Antibody variants against a YlbF family regulator

This site on a YlbF family regulator poses a mixed chemical problem. Its helices display oily side chains among glutamates and glutamines, so a binder has to cover nonpolar surface while accommodating polar groups that would otherwise bond with water.

The target sequence is: MKALLEQGPALETIIRGSREYQLLRKLAAEINADPAARQLIEDFRSIHHLLQEKQIRGENLSPADIQKLQVLESGLMQNPKTASYLQAEEQIFQAIQELNMMLARPMDEIYSGV

The starting antibody Fv is: VH: QVQLQESGPGLVKPSETLSLTCTVSGFFNRYYSIHWVRQAPGKGLEWLGVIIYFGFTIYNTPFTSRLTISVDTSKNQFSLKLSSVTAADTAVYYCARSYFTGIGHWGQGTLVTVSS VL: EIVLTQSPDFQSVTPKEKVTITCRASQSVYKNLHWYQQKPDQSPKLLIKHANQLASGIPSRFSGSGSGTDFTLTINSLEAEDAATYYCQQYNNYPVTFGQGTKLEIK

Structure prediction before any mutation:
């Protein structure tokens, strides 16, 4: 397993040098410099945290929660900076998840064969 | 590349439960939502409900007592169960994914016929 | 519930003509409206997102306009392959709703 872990730094370097990562860093700085875009991201983070807490407690969404989520999602997608940021983030996490699924295949094969 | 595929029995008897599975290949982000939409033969699109972040569900009002949408995140599988079906529930059933830009990826659909 | 009313329900059109389809919302949906194309025996396909943004891979002859309650889908020079049913869809409010559809046929 040591040889597997030794590949980690090379993968990290590839991510840091990617166009998607560099775009994400640029957009993060632009969002932080734009009060409207920054507020959208902060509000979205807050409602995401609220939803996570409600899931843990087994609570349902209120009509007010749903309305707030709808307004925030629309705002995030219609703001060019936040929309581009979320798209770049998705591309990076999609690649990471695909890699994780490839690495898990040997174990999945054992479990499905037993 | 994202693909969605509906599966389930094509024929269901009245009063029984319609049960469908939507398998999503490719990346599943915690920000994705999976919608279920149906279309009766020769009719328009009817939204049934959605499963959003952390597995919360929102159902269209006429279906709140009969509809259950659920997810198995370990398999990227989404399920629809519609209880007490009648002939009026005969339709093509679609699952579809949204990510902040509206419903952009649709499955191919599966016809479910409710008949004796 | 937000009701979307499309006009016309049906239109028979000649290739190369300009086609206009309208969608009226019962209350403001701002720009939270999408347009879909559905060909026979196929899934709906996203054409226009957020009222006026062309979806990826969609020909530039398609365009959308409007905000609030009144929206328009335009096909600038109709092609034979554009024969389909077109739906508008809002998601400003749950439940998500669709227009009743507009069927385009080629003469």
């Amino acid at each position: 397993m040591k040889a597997l872990l030794e590949q980690g730094p090379a993968l990290e370097t590839i991510i840091r040098g990617s166009r998607e990562y560099q775009l994400l860093r640029k957009l993060a700085a632009e969002i932080n410099a734009d009060p409207a875009a920054r507020q959208l991201i902060e509000d979205f983070r807050s409602i995401h945290h609220l939803l996570q807490e409600k899931q843990i407690r087994g609570e349902n969404l209120s009509p007010a929660d749903i309305q707030k989520l709808q307004v925030l999602e629309s705002g995030l997608m219609q703001n060019p900076k936040t929309a581009s940021y979320l798209q770049a983030e998705e591309q990076i996490f999609q690649a990471i998840q695909e890699l994780n699924m490839m690495l898990a295949r040997p174990m999945d094969e054992i479990y499905s064969g037993v | 590349q994202v693909q969605l595929q509906e599966s389930g029995p094509g024929l269901v008897k009245p009063s029984e439960t319609l049960s469908l599975t939507c398998t999503v290949s490719g990346f599943f982000n915690r920000y994705y939502s999976i919608h279920w939409v149906r279309q009766a033969p020769g009719k328009g699109l009817e939204w049934l409900g959605v499963i959003i972040y952390f597995g919360f569900t929102i159902y269209n009002t006429p279906f709140t007592s009969r509809l259950t949408i659920s997810v198995d995140t370990s398999k990227n599988q989404f399920s629809l169960k519609l209880s007490s079906v009648t002939a009026a529930d005969t339709a093509v059933y679609y699952c579809a994914r949204s990510y902040f830009t509206g419903i952009g990826h649709w499955g191919q659909g599966t016809l479910v016929t409710v008949s004796s | 519930e937000i009701v979307l009313t499309q006009s016309p329900d049906f239109q028979s059109v000649t290739p190369k003509e300009k086609v206009t389809i309208t969608c009226r919302a019962s209350q403001s949906v701002y720009k939270n409206l999408h347009w879909y194309q559905q060909k026979p025996d196929q899934s709906p396909k996203l054409l226009i997102k957020h009222a006026n943004q062309l979806a990826s891979g969609i020909p530039s002859r398609f365009s959308g306009s409007g905000s609030g309650t009144d929206f328009t889908l335009t096909i600038n020079s109709l092609e034979a392959e554009d024969a389909a049913t077109y739906y508008c869809q809002q998601y400003n409010n749950y439940p998500v709703t669709f227009g009743q559809g507009t069927k385009l046929e080629i003469k």

Binder residues carry the prefix H: for the heavy chain or L: for the light chain, target residues carry none, and numbering is sequential along each chain. All structures and shifts in binding here are computed, with no measurement to confirm them. Each mutant is made from the best design so far, the incumbent, and compared with it.

Problem: L:H50, in CDR-L2, only grazes M77. Is binding gained or reduced with L:H50V?

Solution: Neither; predicted binding is about the same, and the incumbent stays. Valine rests against Q78, apparently trading one modest contact for another.

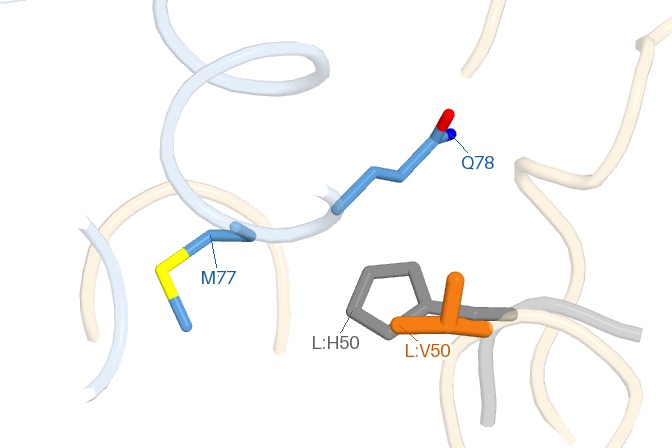
L:H50V beside M77 and Q78, with the old side chain gray, the new one orange and target residues blue. Dashes in these pictures mark polar contacts in a single prediction; the description keeps to bonds found in a majority of the models.

Problem: H:F28, in CDR-H1, just reaches Q97. Is H:F28Y likely to strengthen binding?

Solution: Yes, a gain is predicted, and the change is carried forward. Tyrosine lies against F93, Q94 and Q97, while H:R30 gains a salt bridge to E89 and H:F27 leaves Q97. A hydroxyl may suit this glutamine-rich patch better than a bare ring.

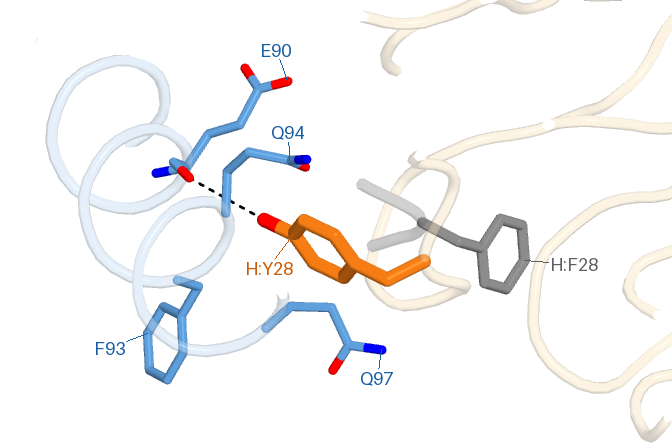
H:F28Y with E90, F93, Q94 and Q97.

Problem: H:F54, in CDR-H2, sits against H48, L51, Q52 and Q55. I'm deciding whether to order H:F54L. Does it bind better or worse than the incumbent?

Solution: Far worse in the prediction, so it is set aside. Leucine retains L51, Q52 and Q55 but loses H48, suggesting that hydrophobicity cannot replace the reach and flat face of a ring.

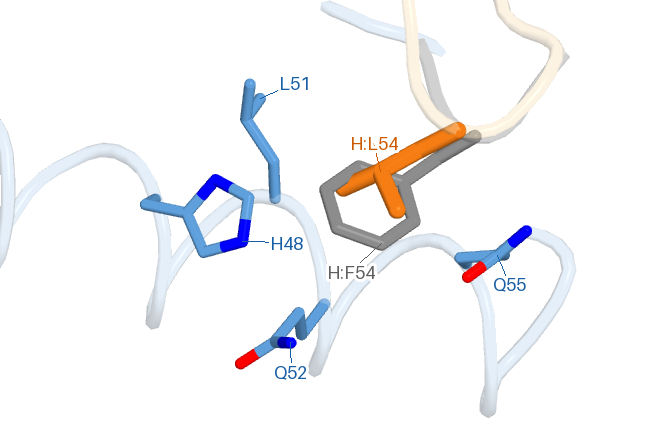
H:F54L with H48, L51, Q52 and Q55.

Problem: H:F100, in CDR-H3, contacts F44, E73, M77 and L86. L:Y94, in CDR-L3, meets I66 and Q70, and its backbone hydrogen-bonds to Q70. Is binding gained or reduced with H:F100Y and L:Y94S?

Solution: Predicted binding is greatly reduced, and neither change is kept. The complex cannot be modelled reliably, so contacts offer no explanation. A hydroxyl in oily surroundings or the loss of the light-chain ring could be responsible.

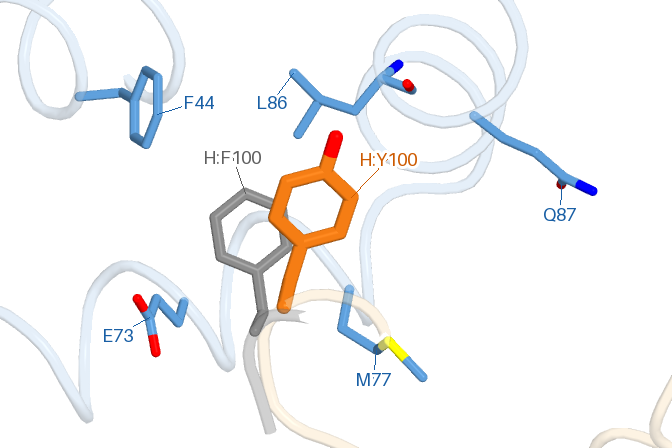
H:F100Y with F44, E73, M77 and L86.

Problem: H:Y28 lies along F93, Q94 and Q97. Is H:Y28T likely to strengthen binding?

Solution: No, it is predicted to be roughly neutral, and tyrosine stays. Threonine loses F93, keeps both glutamines and hydrogen-bonds to E90. A small hydroxyl-bearing residue seems able to stand in for the large one.

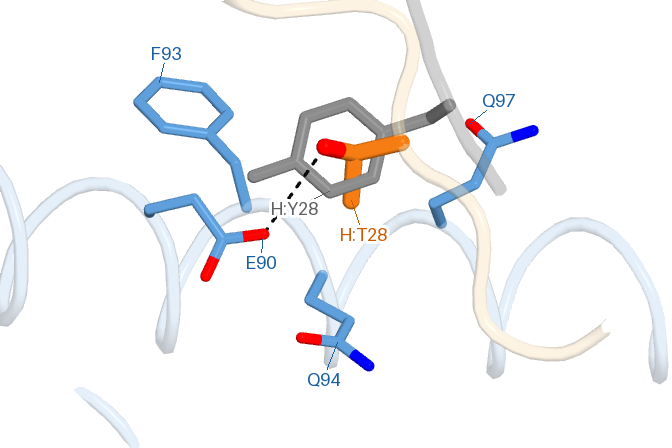
H:Y28T with E90, F93, Q94 and Q97.

Problem: In CDR-H1, H:R30 pairs with E89 and touches F93, while H:Y31 meets F44 and H48. In CDR-H3, H:Y99 contacts M77, L86 and E90 and bonds to the L86 backbone. Would a mutant with H:R30A, H:Y31S and H:Y99V bind better or worse?

Solution: Worse; computed binding drops, and the incumbent stands. Alanine only brushes H48, serine only brushes E90, and valine retains just E90. The lost salt bridge and aromatic surface are plausible causes, though their shares are unknown.

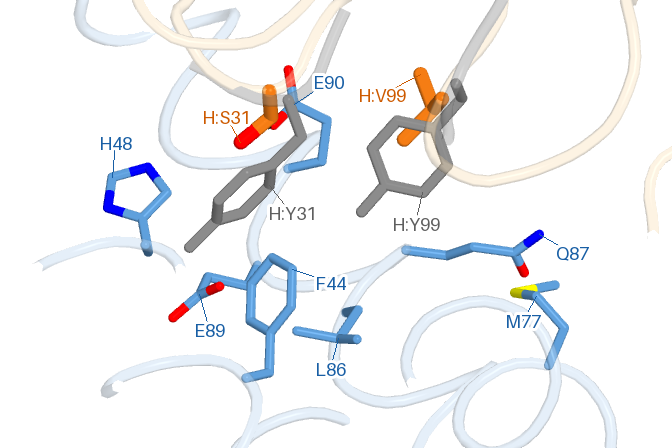
H:Y99V and H:Y31S with F44, H48, M77, L86 and E90.

Problem: H:F54 rests on H48, L51, Q52 and Q55, and L:H50 skims M77. Is binding gained or reduced with H:F54Y and L:H50L?

Solution: Gained, by prediction, and both changes join the incumbent. Tyrosine keeps the ring's contacts and adds a hydrogen bond to H48, while leucine settles against M77 and Q78. Either could supply the benefit. Elsewhere, H:F27 takes over Q94 and Q97 as H:Y28 leaves them and F93.

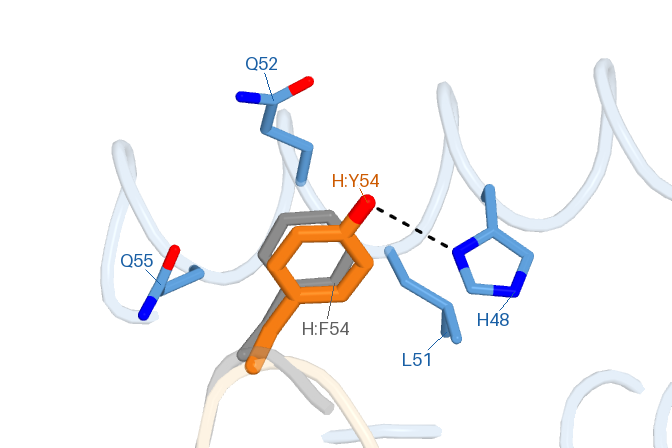
H:F54Y with H48, L51, Q52 and Q55.

Problem: In CDR-H1, H:F27 touches Q94 and Q97, and H:Y32 hydrogen-bonds to E90. H:Y54 covers the patch around H48. Are H:F27R, H:Y32D and H:Y54E together likely to strengthen binding?

Solution: No, they are predicted to weaken it greatly and are dropped. Arginine holds only Q97, and aspartate puts a negative charge near E90. Glutamate still bonds to H48 but loses Q55, and neighbouring H:Y53 loses its bond to E73. Repulsion and ring loss probably outweigh a new salt bridge from H:R97 to E90.

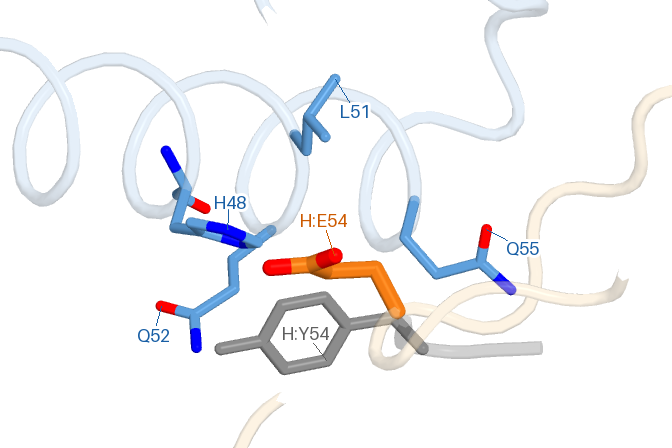
H:Y54E with H48, L51, Q52 and Q55.

Problem: H:Y53, in CDR-H2, contacts H48, L51 and L69 and bonds to E73. H:Y54 bonds to H48, and L:L50 meets M77 and Q78. If I order H:Y53P with H:Y54F and L:L50H, should I expect better or worse binding?

Solution: Expect worse; the incumbent remains. Proline touches only H48, phenylalanine cannot make the hydroxyl's bond, and histidine keeps M77 and Q78. H:R30 also loses its salt bridge. Since this mutant undoes the earlier favorable pair, proline need not be at fault.

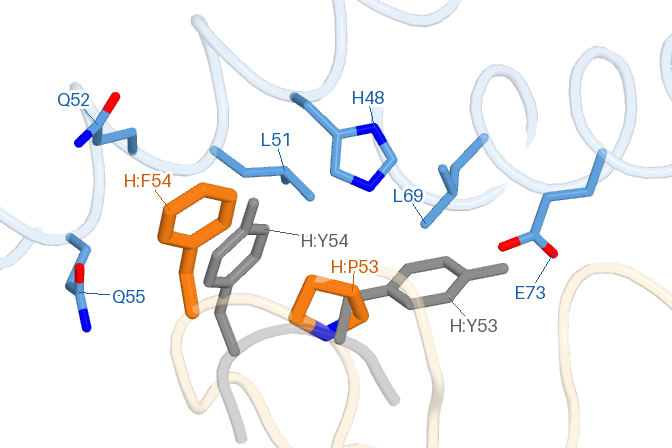
H:Y54F and H:Y53P with H48, L51, Q55, L69 and E73.

Problem: H:F56, in CDR-H2, lies against L51, K54, Q55 and L61. H:F100 meets F44, E73, M77 and L86, and L:N93, in CDR-L3, grazes Q67 and Q70. Is binding gained or reduced with H:F56H, H:F100W and L:N93Q?

Solution: Reduced in the prediction, so none is kept. Histidine bonds to the L51 backbone but loses Q55, tryptophan keeps the same neighbours, and glutamine just reaches Q70. Polarity beside the leucines or tryptophan's bulk may cost something, but the contacts do not settle it.

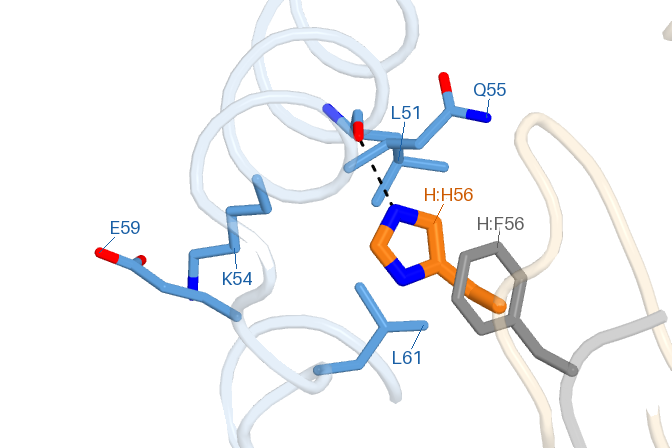
H:F56H with L51, K54, Q55 and L61.

Problem: H:Y54 bonds to H48 and touches L51, Q52 and Q55, while L:L50 covers M77 and Q78. Are H:Y54R and L:L50Q likely to strengthen binding?

Solution: No, modelled binding falls sharply, and the incumbent holds. Arginine bonds to Q55 but gives up H48, and glutamine makes only glancing contact with M77 and Q78. Losing H48 echoes H:F54L, although the light-chain change may contribute.

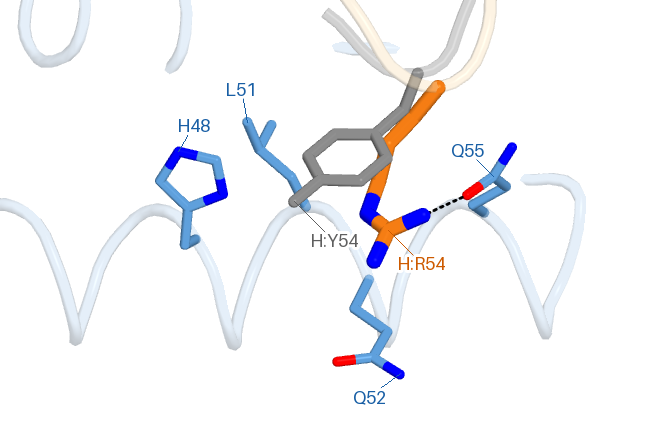
H:Y54R with H48, L51, Q52 and Q55.

Problem: H:F27 contacts Q94 and Q97, while H:Y31 now meets F44 and L86 and bonds to E89. I'm considering H:F27N with H:Y31I. Does this mutant bind better or worse?

Solution: Worse; predicted binding drops, and the pair is left behind. Asparagine retains only Q97, and isoleucine touches E90 in place of tyrosine's partners. The smaller residues probably cover this surface less well, and the isoleucine side chain cannot hydrogen-bond.

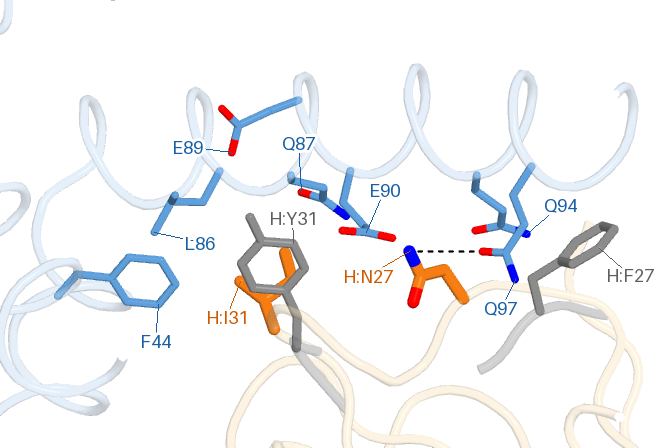
H:F27N and H:Y31I with F44, L86, E89, E90, Q94 and Q97.

Problem: H:Y32 bonds to E90, H:Y53 contacts H48, L51, L69 and E73, and H:Y99 now rests only on M77. Is binding gained or reduced with H:Y32H, H:Y53P and H:Y99F?

Solution: Gained, as computed, and this mutant becomes the incumbent. Histidine preserves the E90 bond, proline merely brushes H48 and L51, and phenylalanine spreads across M77, L86, Q87 and E90. CDR-H1 gains backbone bonds to Q97 and E98, though H:R30 loses its salt bridge. Broader packing by H:F99 may offset what proline gives up, but this mutant alone cannot assign credit.

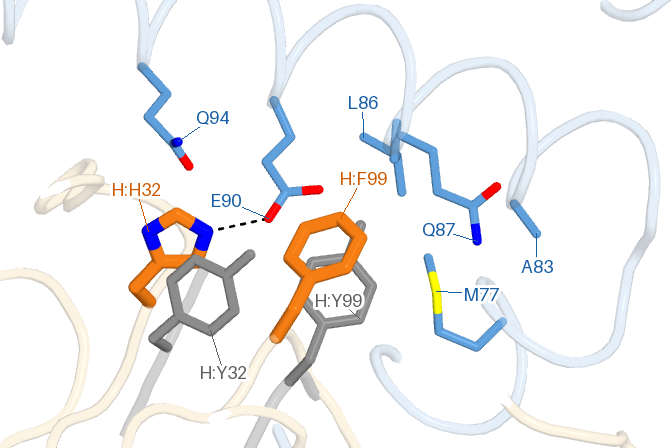
H:Y99F and H:Y32H with M77, L86, Q87 and E90.

Problem: The H:F27 backbone bonds to Q97, H:G55 in CDR-H2 skims Q55, and H:F100 contacts F44, E73, M77 and L86. Are H:F27M, H:G55D and H:F100T likely to strengthen binding?

Solution: No, a large loss is predicted, and they are discarded. Methionine meets F93, Q94 and Q97, and aspartate bonds to Q55, but threonine misses F44 and L86. Uncovering those oily residues is a plausible cause, alongside lost CDR-H1 bonds to E89 and E98.

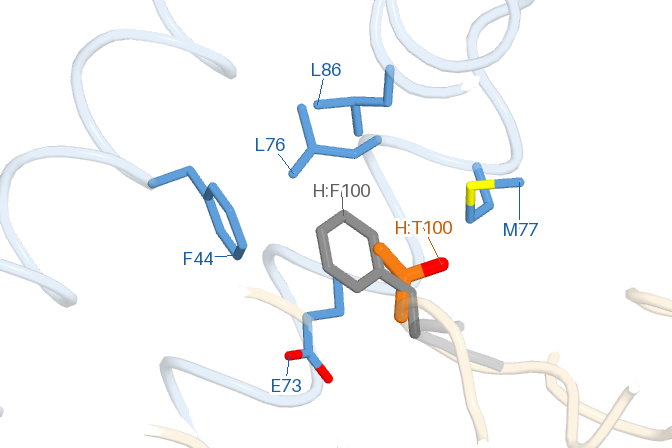
H:F100T with F44, E73, M77 and L86.

Problem: H:F99 sits against M77, L86, Q87 and E90. I'm deciding whether to order H:F99Y. Does it bind better or worse than the incumbent?

Solution: Far worse by prediction, so phenylalanine stays. Tyrosine bonds to the L86 backbone but loses M77 and Q87, and the CDR-H1 backbone bonds to Q97 and E98 disappear. This single change isolates the hydroxyl, which probably forces a poorer fit than its hydrogen bond can repay.

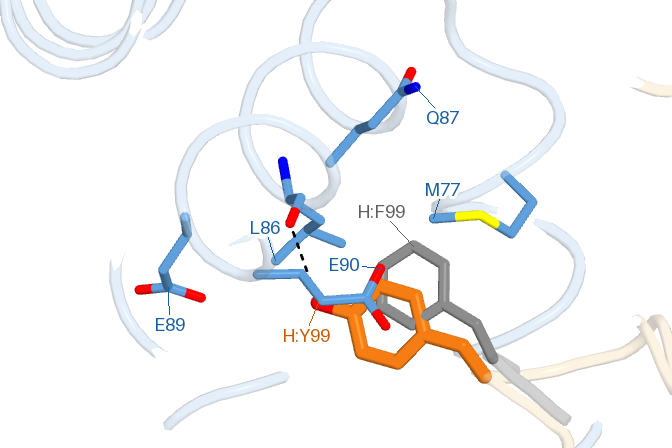
H:F99Y with M77, L86, Q87 and E90.

Problem: H:I52, in CDR-H2, lightly touches L61 and L69. H:Y54 bonds to H48 and covers its neighbours, and L:L50 meets M77 and Q78. Is binding gained or reduced with H:I52V, H:Y54N and L:L50I?

Solution: Predicted binding is greatly reduced, and the incumbent is retained. No dependable arrangement of the complex emerges, leaving the new contacts unknown. Removing the H:Y54 ring fits earlier losses, but the other changes cannot be excluded.

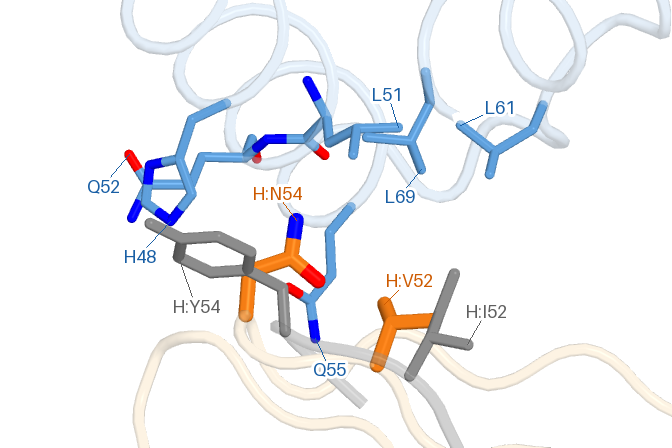
H:Y54N and H:I52V with H48, L51, Q55, L61 and L69.

The best design overall carries H:F28Y, H:Y32H, H:Y53P, H:F54Y, H:Y99F and L:H50L. It is predicted to bind far better than the start, with a confidently modelled interface.

Its sequence is: VH: QVQLQESGPGLVKPSETLSLTCTVSGFYNRYHSIHWVRQAPGKGLEWLGVIIPYGFTIYNTPFTSRLTISVDTSKNQFSLKLSSVTAADTAVYYCARSFFTGIGHWGQGTLVTVSS VL: EIVLTQSPDFQSVTPKEKVTITCRASQSVYKNLHWYQQKPDQSPKLLIKLANQLASGIPSRFSGSGSGTDFTLTINSLEAEDAATYYCQQYNNYPVTFGQGTKLEIK

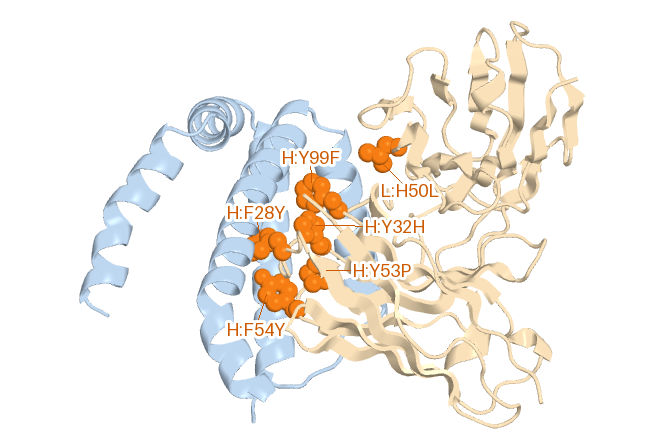
The final complex, with the target pale blue, the binder pale orange and side chains that differ from the start as orange spheres.

What does this target want from a binder? The predictions favor aromatic rings over its nonpolar patches. H:F99 and H:F100 together cover F44, M77 and L86, with direct evidence for phenylalanine over tyrosine at H:99 and support only from combined changes at H:100. Beside H48, they favor a ring at H:54, where tyrosine also supplies a hydrogen bond.

Around that core, the predictions more tentatively favor keeping aromatic H:Y31, H:F56 and L:Y94, leucine at L:50, and a hydrogen-bonding partner for E90 at H:32. Tyrosine and threonine serve about equally at H:28, and proline is tolerated at H:53 in the final combination. They argue against nonaromatic residues at H:54, a hydroxyl on the H:99 ring and, less directly, shrinking H:F100 or placing a negative charge beside E90.